# Recognition of a Karamvirus lysis inhibition regulator by a minibinder

The target, the lysis inhibition regulator membrane protein of Karamvirus: MTLRALAAILFAATLISPVSAEEANFEQYADGAMAVYSKFKEPSKEESERFFSFIKQKWAASSCTTQCTEEGVHAGKQYVSLTKVKLENEI

The starting design, an 86-residue minibinder: SELLIKTLKTVFVAKEMAPTVSIERLRAAAKEIVREIKAEMKEKGTETPEVESLSEEAVDGMSFDEVIAYLEYIADLIYADMAANN

The two are predicted to dock like this:
Amino acid sequence: MTLRALAAILFAATLISPVSAEEANFEQYADGAMAVYSKFKEPSKEESERFFSFIKQKWAASSCTTQCTEEGVHAGKQYVSLTKVKLENEI
Amino acid sequence: SELLIKTLKTVFVAKEMAPTVSIERLRAAAKEIVREIKAEMKEKGTETPEVESLSEEAVDGMSFDEVIAYLEYIADLIYADMAANN
Repeated sequence: MTLRALAAILFAATLISPVSAEEANFEQYADGAMAVYSKFKEPSKEESERFFSFIKQKWAASSCTTQCTEEGVHAGKQYVSLTKVKLENEI
Repeated sequence: SELLIKTLKTVFVAKEMAPTVSIERLRAAAKEIVREIKAEMKEKGTETPEVESLSEEAVDGMSFDEVIAYLEYIADLIYADMAANN
């Protein structure tokens, strides 16, 4: 393995452009929110649209750069608390 | 359903992050969803002509907005399947 081959490998790695930090943070936030949504008992299309609008609004107010999944779960739980939506595994 | 959740999340992320979302990553996600809905509905015996007509190859020719519309159409097919089997 020559120094040029090693340098080429490192250079190629620096040329790989990952998902933006904001996109990655939002995807984690959405993952958290959707984990709560997955517990909704047969949500209608209209209920789903209300949920997504709420999460979008909470994201716009969010400043998460770490633990965005947990922030998304919190937002989803806030929706449940405010709307009393029926959950699948209620006993 | 898990597939509805996956489809809706994919649309939600793509719409909110549109300037930064890779078309190639969005197409890949859409192809996976097409493959999964066909397999799921064939296994359940609920496959319709609309589901049969879905094409992974067609996704490669789609613009960003066309993929979004395709995924929304797929979500509507899942909603219709849920309604028909209740």

The site is largely helical. The target presents a hydrophobic surface made of F26, A30, M34, Y37, F52 and I55, bordered by the acidic E22, E23, E27 and D31 and the basic K45 and K56. The binder lays helix 1 along this surface, with further contacts from helices 2 and 5.

All structures and effects on binding described here come from computation, not from experiment. Each design is made from the best design so far and compared with it.

## E16K

The predicted verdict on E16K is greatly reduced binding. In helix 1, E16 rests against the target's F26 and forms a salt bridge with its K56. The variant cannot be placed reliably, so its contacts are unknown, but repulsion between the two lysines is a plausible cause. E16 stays.

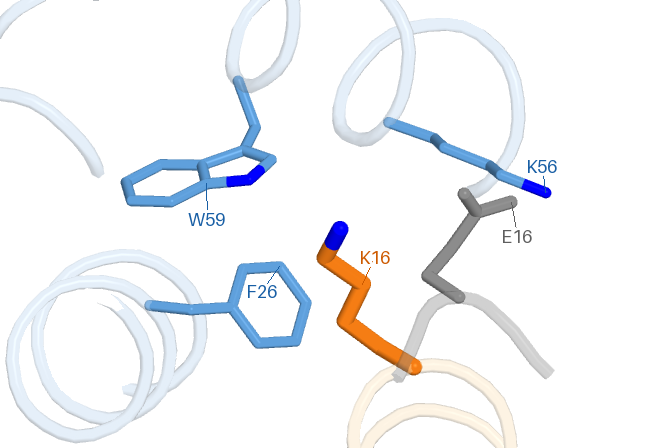
E16K, with the old side chain in gray, the new one in orange, and target residues F26, K56 and W59 in blue. The close-ups each come from a single predicted structure, whose polar contacts are dashed; the text follows the consensus of the predictions, so the two can differ.

## V21Y

With V21Y, the complex is expected to be more stable. The valine, in a binder loop, only grazes the target's E23, whereas tyrosine packs against it. The added surface apparently outweighs two losses elsewhere: the salt bridge from binder K9 to target E27, and the contact of binder M17 with target E22. V21Y is carried forward.

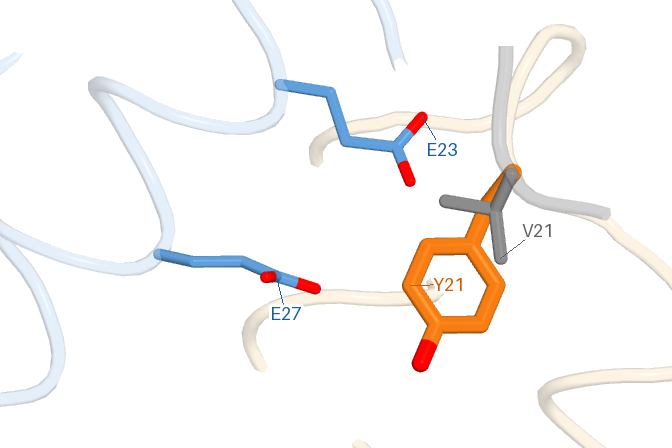
V21Y beside target residues E23 and E27.

## F12W

In modelled binding, the F12W variant is severely impaired. F12 projects from helix 1 among the target's F26, A30, F52, I55 and K56. Tryptophan reaches target M34 but loses K56, suggesting that the larger ring sits differently in a pocket better suited to phenylalanine. F12 is retained.

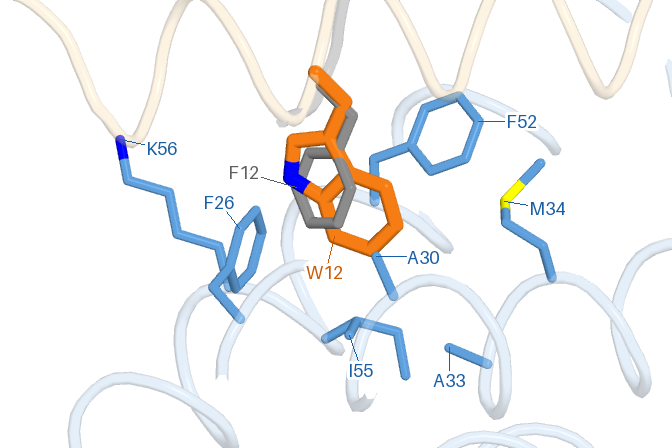
F12W among target residues F26, A30, M34, F52, I55 and K56.

## K42A

The K42A variant is predicted to bind on par with the best design so far. Neither side chain at this helix 2 position makes lasting contact with the target, and the substitution is not kept.

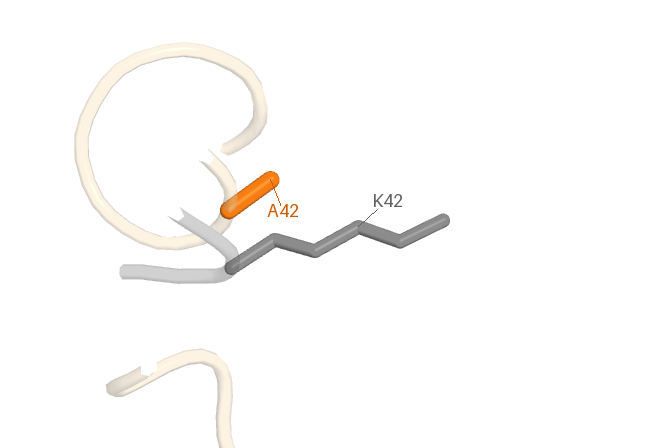
K42A, with no target residue near enough to be drawn.

## K9H

For K9H, the computed verdict is reduced binding. In helix 1, K9 pairs with the target's D31 and lies against M34. Histidine keeps M34 and adds target A30, but a hydrogen bond replaces the salt bridge, and binder Y21 leaves target E23. A mostly neutral ring probably serves this acidic edge less well, and K9 stays.

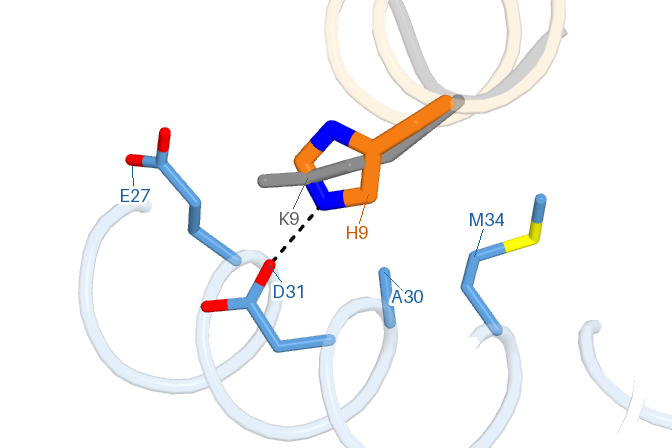
K9H with target residues E27, A30, D31 and M34.

## N86Q

If the binder acquires N86Q, the complex is expected to be about as stable as before. Either amide at the binder's C terminus hydrogen-bonds to the target's E42. Glutamine adds some packing there, to no evident benefit, and is not adopted.

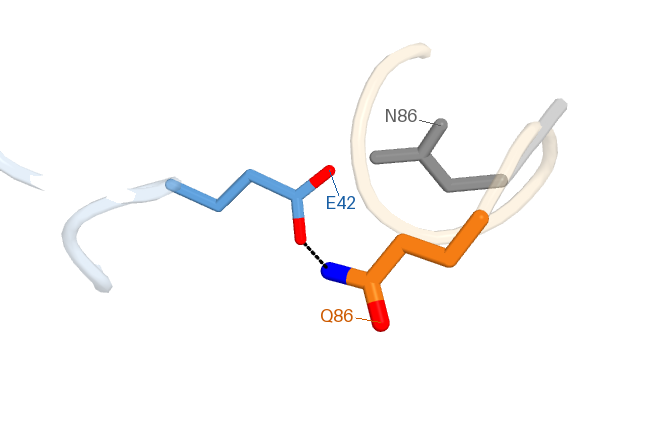
N86Q beside target residue E42.

## V13D

Predicted binding of the V13D variant is badly impaired. V13, in helix 1, nestles against the target's F26 and E27. Aspartate still touches F26 but brings a negative charge close to E27, and binder Y21 loses its packing on target E23. Repulsion probably contributes to the decline, and valine stays.

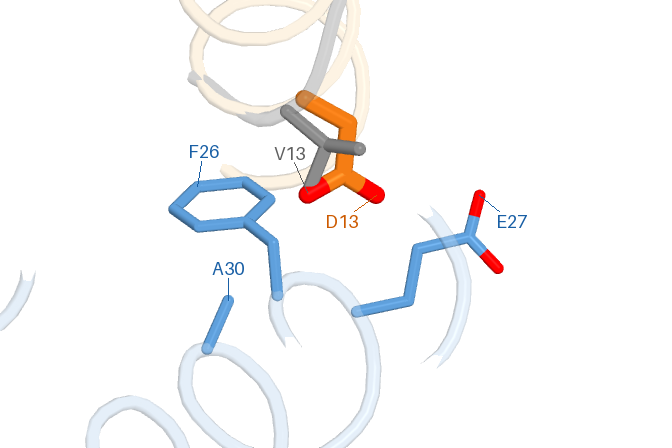
V13D with target residues F26, E27 and A30.

## Y79F

The Y79F variant is computed to bind more strongly than the best design so far. In helix 5, Y79 lies against the target's K45 and hydrogen-bonds to its S48. Phenylalanine gives up that bond and packs against both S44 and K45 of the target. The ring may settle better without a hydroxyl that must shed water and align with a partner. Y79F is carried forward.

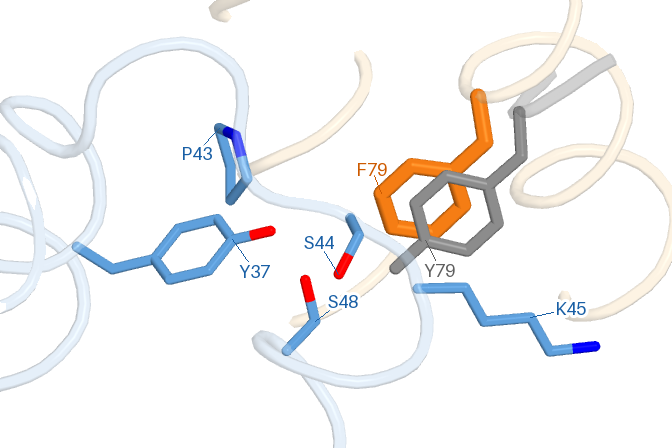
Y79F with target residues Y37, P43, S44, K45 and S48.

## P19S and T48S

The predicted verdict on P19S together with T48S is improved binding. Both lie in binder loops, and neither holds a contact with the target before or after. Elsewhere, binder K9 regains its salt bridge to target E27, while binder T20 and the backbone of Y21 gain hydrogen bonds to target E23. Removing proline may let that loop adjust, but the effects of the two substitutions cannot be separated. Both are carried forward.

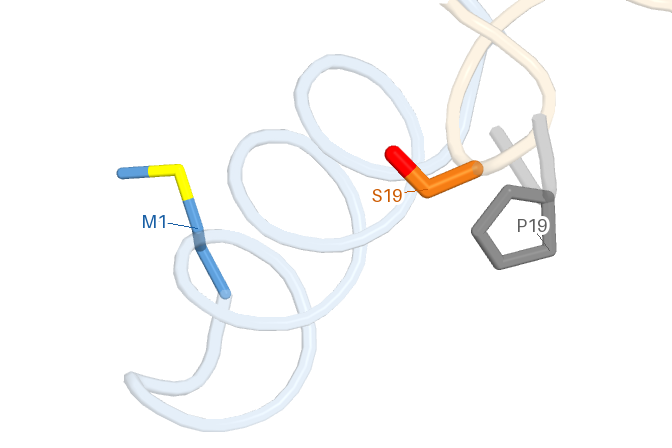
P19S with target residue M1.

## V13W

With V13W, the modelled complex is much less stable. Tryptophan keeps valine's contacts with the target's F26 and E27 and adds A30. However, binder K9 loses its salt bridge to target E27, and binder Y21 loses both its packing and its backbone hydrogen bond to target E23. The bulky ring seems to push its neighbors off the target, and it is not kept.

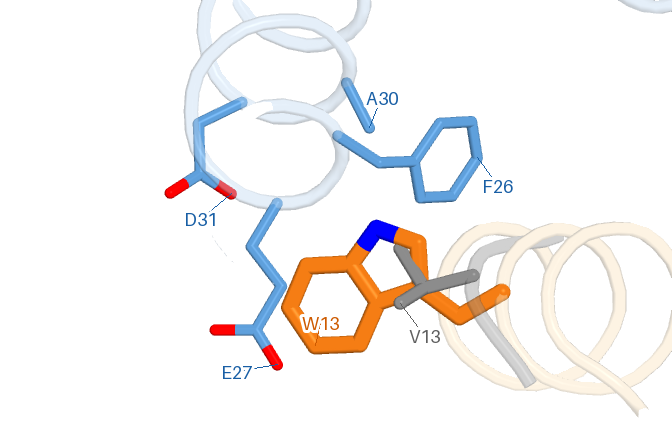
V13W with target residues F26, E27, A30 and D31.

## Y21A

In computed binding, the Y21A variant is impaired. Alanine scarcely reaches the target's E23, and the hydrogen bonds to E23 from the binder's residue 21 backbone and T20 both disappear. The tyrosine ring may therefore steady the loop as well as supply packing. Y21 stays.

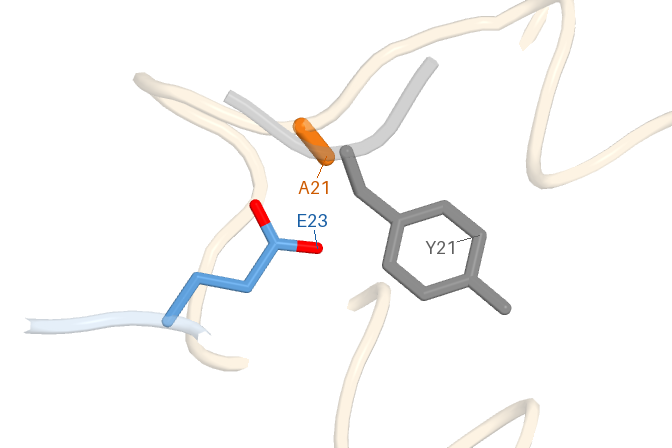
Y21A beside target residue E23.

## F79A

The F79A variant is predicted to bind more weakly than the best design so far. Alanine loses the packing against the target's S44 and K45. Read alongside Y79F, this suggests that the ring is the useful part of this helix 5 side chain. F79 is retained.

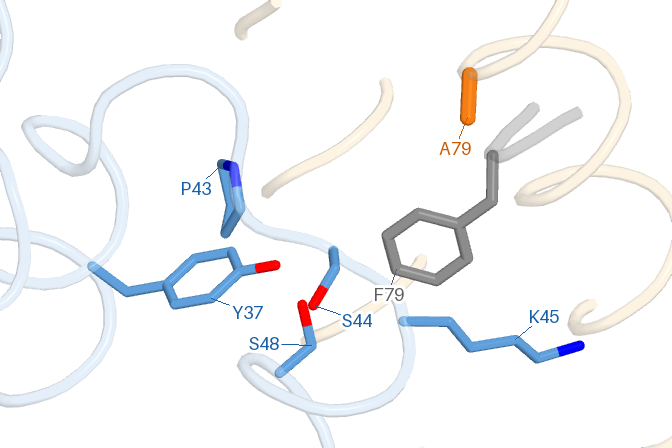
F79A with target residues Y37, P43, S44, K45 and S48.

## T20S

For T20S, the computed verdict is essentially unchanged binding. Serine, which also carries a hydroxyl, preserves the loop's hydrogen bond to the target's E23. A new contact with target V19 brings no clear advantage, so T20 stays.

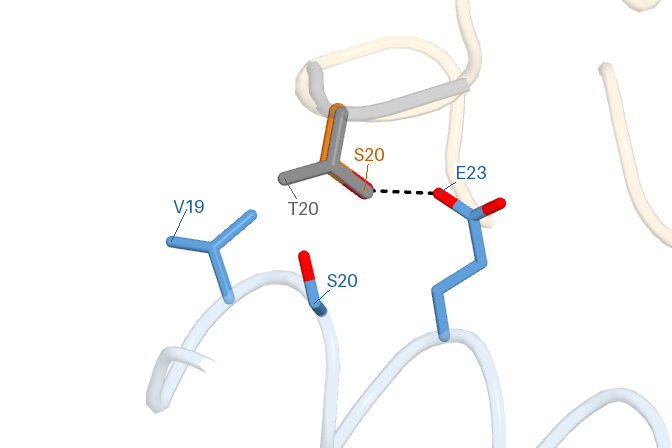
T20S with target residues V19, S20 and E23.

## M82I

If the binder acquires M82I, the complex is expected to remain about as stable. M82, in helix 5, touches the target's E42, while isoleucine makes no persistent contact. That packing appears to be worth little, and the substitution is not adopted.

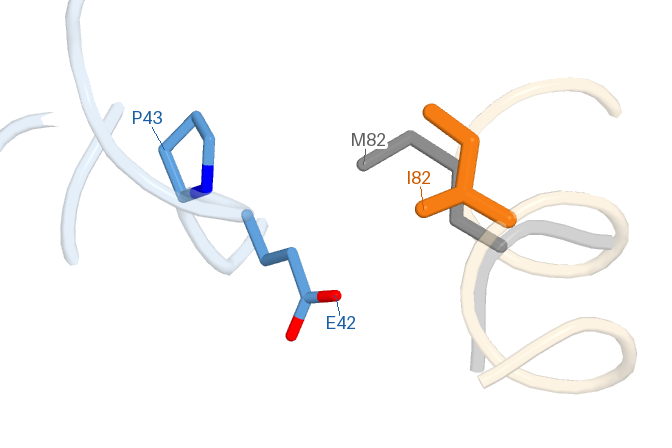
M82I with target residues E42 and P43.

## I5L

Modelled binding of the I5L variant is about the same. Both isomers reach from helix 1 to the target's M34, Y37 and S38, so this patch seems to accept either branching pattern. I5 stays.

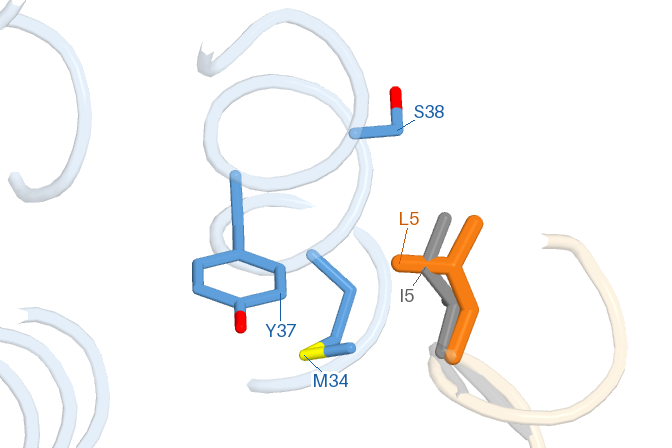
I5L with target residues M34, Y37 and S38.

## E16T

The E16T variant is predicted to bind about as well as the best design so far. Threonine keeps the contact with the target's F26 but gives up both packing and salt bridge with K56. The bridge thus looks dispensable, and the penalty for E16K more likely comes from introducing lysine than from removing glutamate. E16T is not kept.

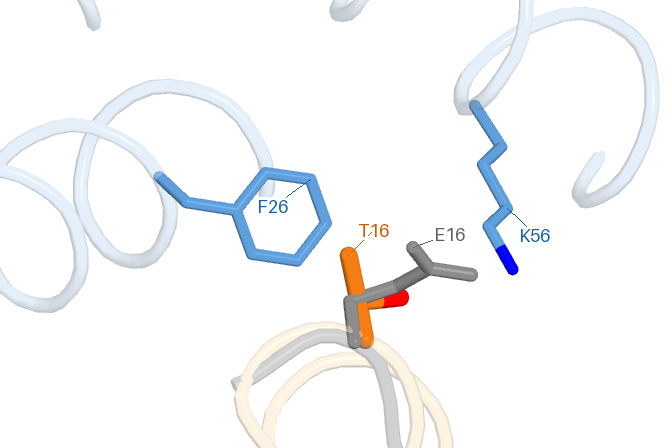
E16T with target residues F26 and K56.

## V13L

The predicted verdict on V13L is sharply reduced binding. Leucine touches the target's F26 and E27 as valine does, yet the losses seen with tryptophan recur: binder K9 loses its bridge to target E27, and binder Y21 parts from target E23. Even one extra carbon, with a shifted branch point, seems more than this space accepts. V13 stays.

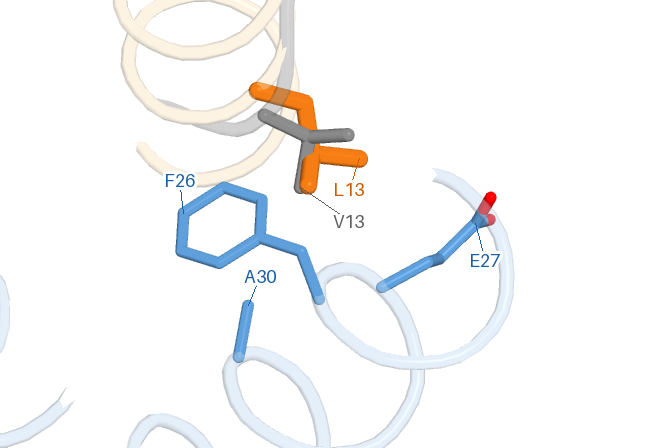
V13L with target residues F26, E27 and A30.

## K9N

With K9N, the complex is expected to be less stable. Lysine now bridges both E27 and D31 of the target, whereas asparagine keeps only a hydrogen bond to D31 and the contact with M34. As with histidine, a neutral hydrogen bond appears a poor replacement for charge pairing. K9 is retained.

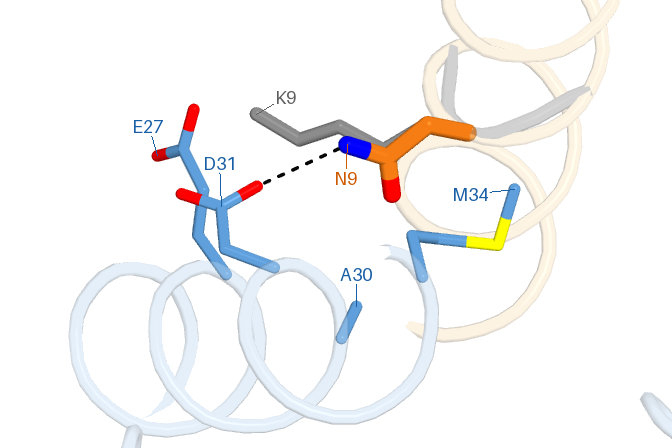
K9N with target residues E27, A30, D31 and M34.

## M17N and F79T

In computed binding, the variant with M17N and F79T is severely impaired. M17, in helix 1, spans the target's E22, E23 and F26, but asparagine touches only E23. Threonine in helix 5 loses the packing against target S44 and K45. The bridge from binder K9 to target E27 and the hold of binder Y21 on target E23 also vanish. F79A suggests that losing the ring contributes, but the share due to M17N is unknown. Neither is kept.

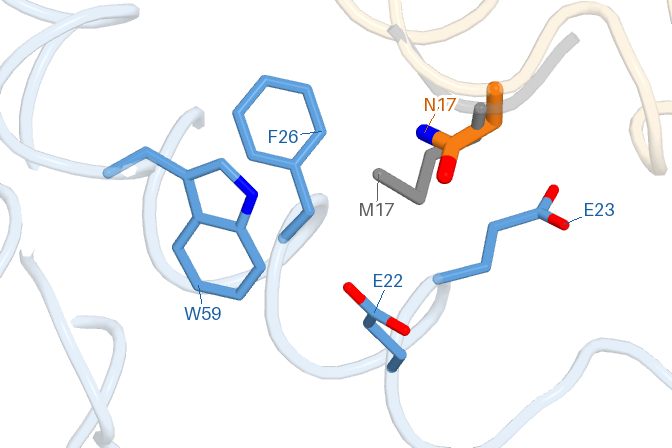
M17N with target residues E22, E23, F26 and W59.

## The final design

The best design overall carries P19S, V21Y, T48S and Y79F. It is predicted to bind far better than the starting design, and its interface is modelled with confidence.

Its sequence: SELLIKTLKTVFVAKEMASTYSIERLRAAAKEIVREIKAEMKEKGTESPEVESLSEEAVDGMSFDEVIAYLEYIADLIFADMAANN

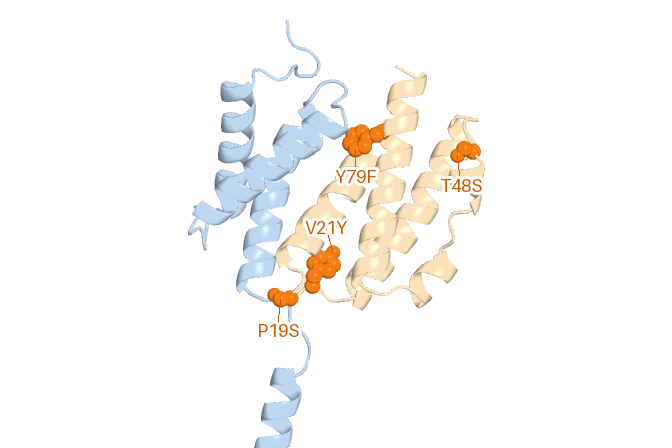
The final complex, with the target in pale blue, the binder in pale orange, and side chains that differ from the start as orange spheres.

## What the target wants from a binder

The predictions favor a closely fitted helix 1, with phenylalanine at binder position 12 in the hydrophobic pocket, compact valine at 13, and lysine at 9 facing the target's E27 and D31. On the flanks, they favor tyrosine at 21, in a loop that hydrogen-bonds to target E23, and phenylalanine at 79 against target S44 and K45. The binder's L8 and M17 add packing, and its R25 and D76 add salt bridges, though none is tested alone.

Binder positions 5, 20, 42, 82 and 86 tolerate the substitutions tried, and 16 accepts threonine. The predictions disfavor lysine at 16, tryptophan at 12, a larger or acidic side chain at 13, loss of the charge at 9, and removal of the ring at 21 or 79.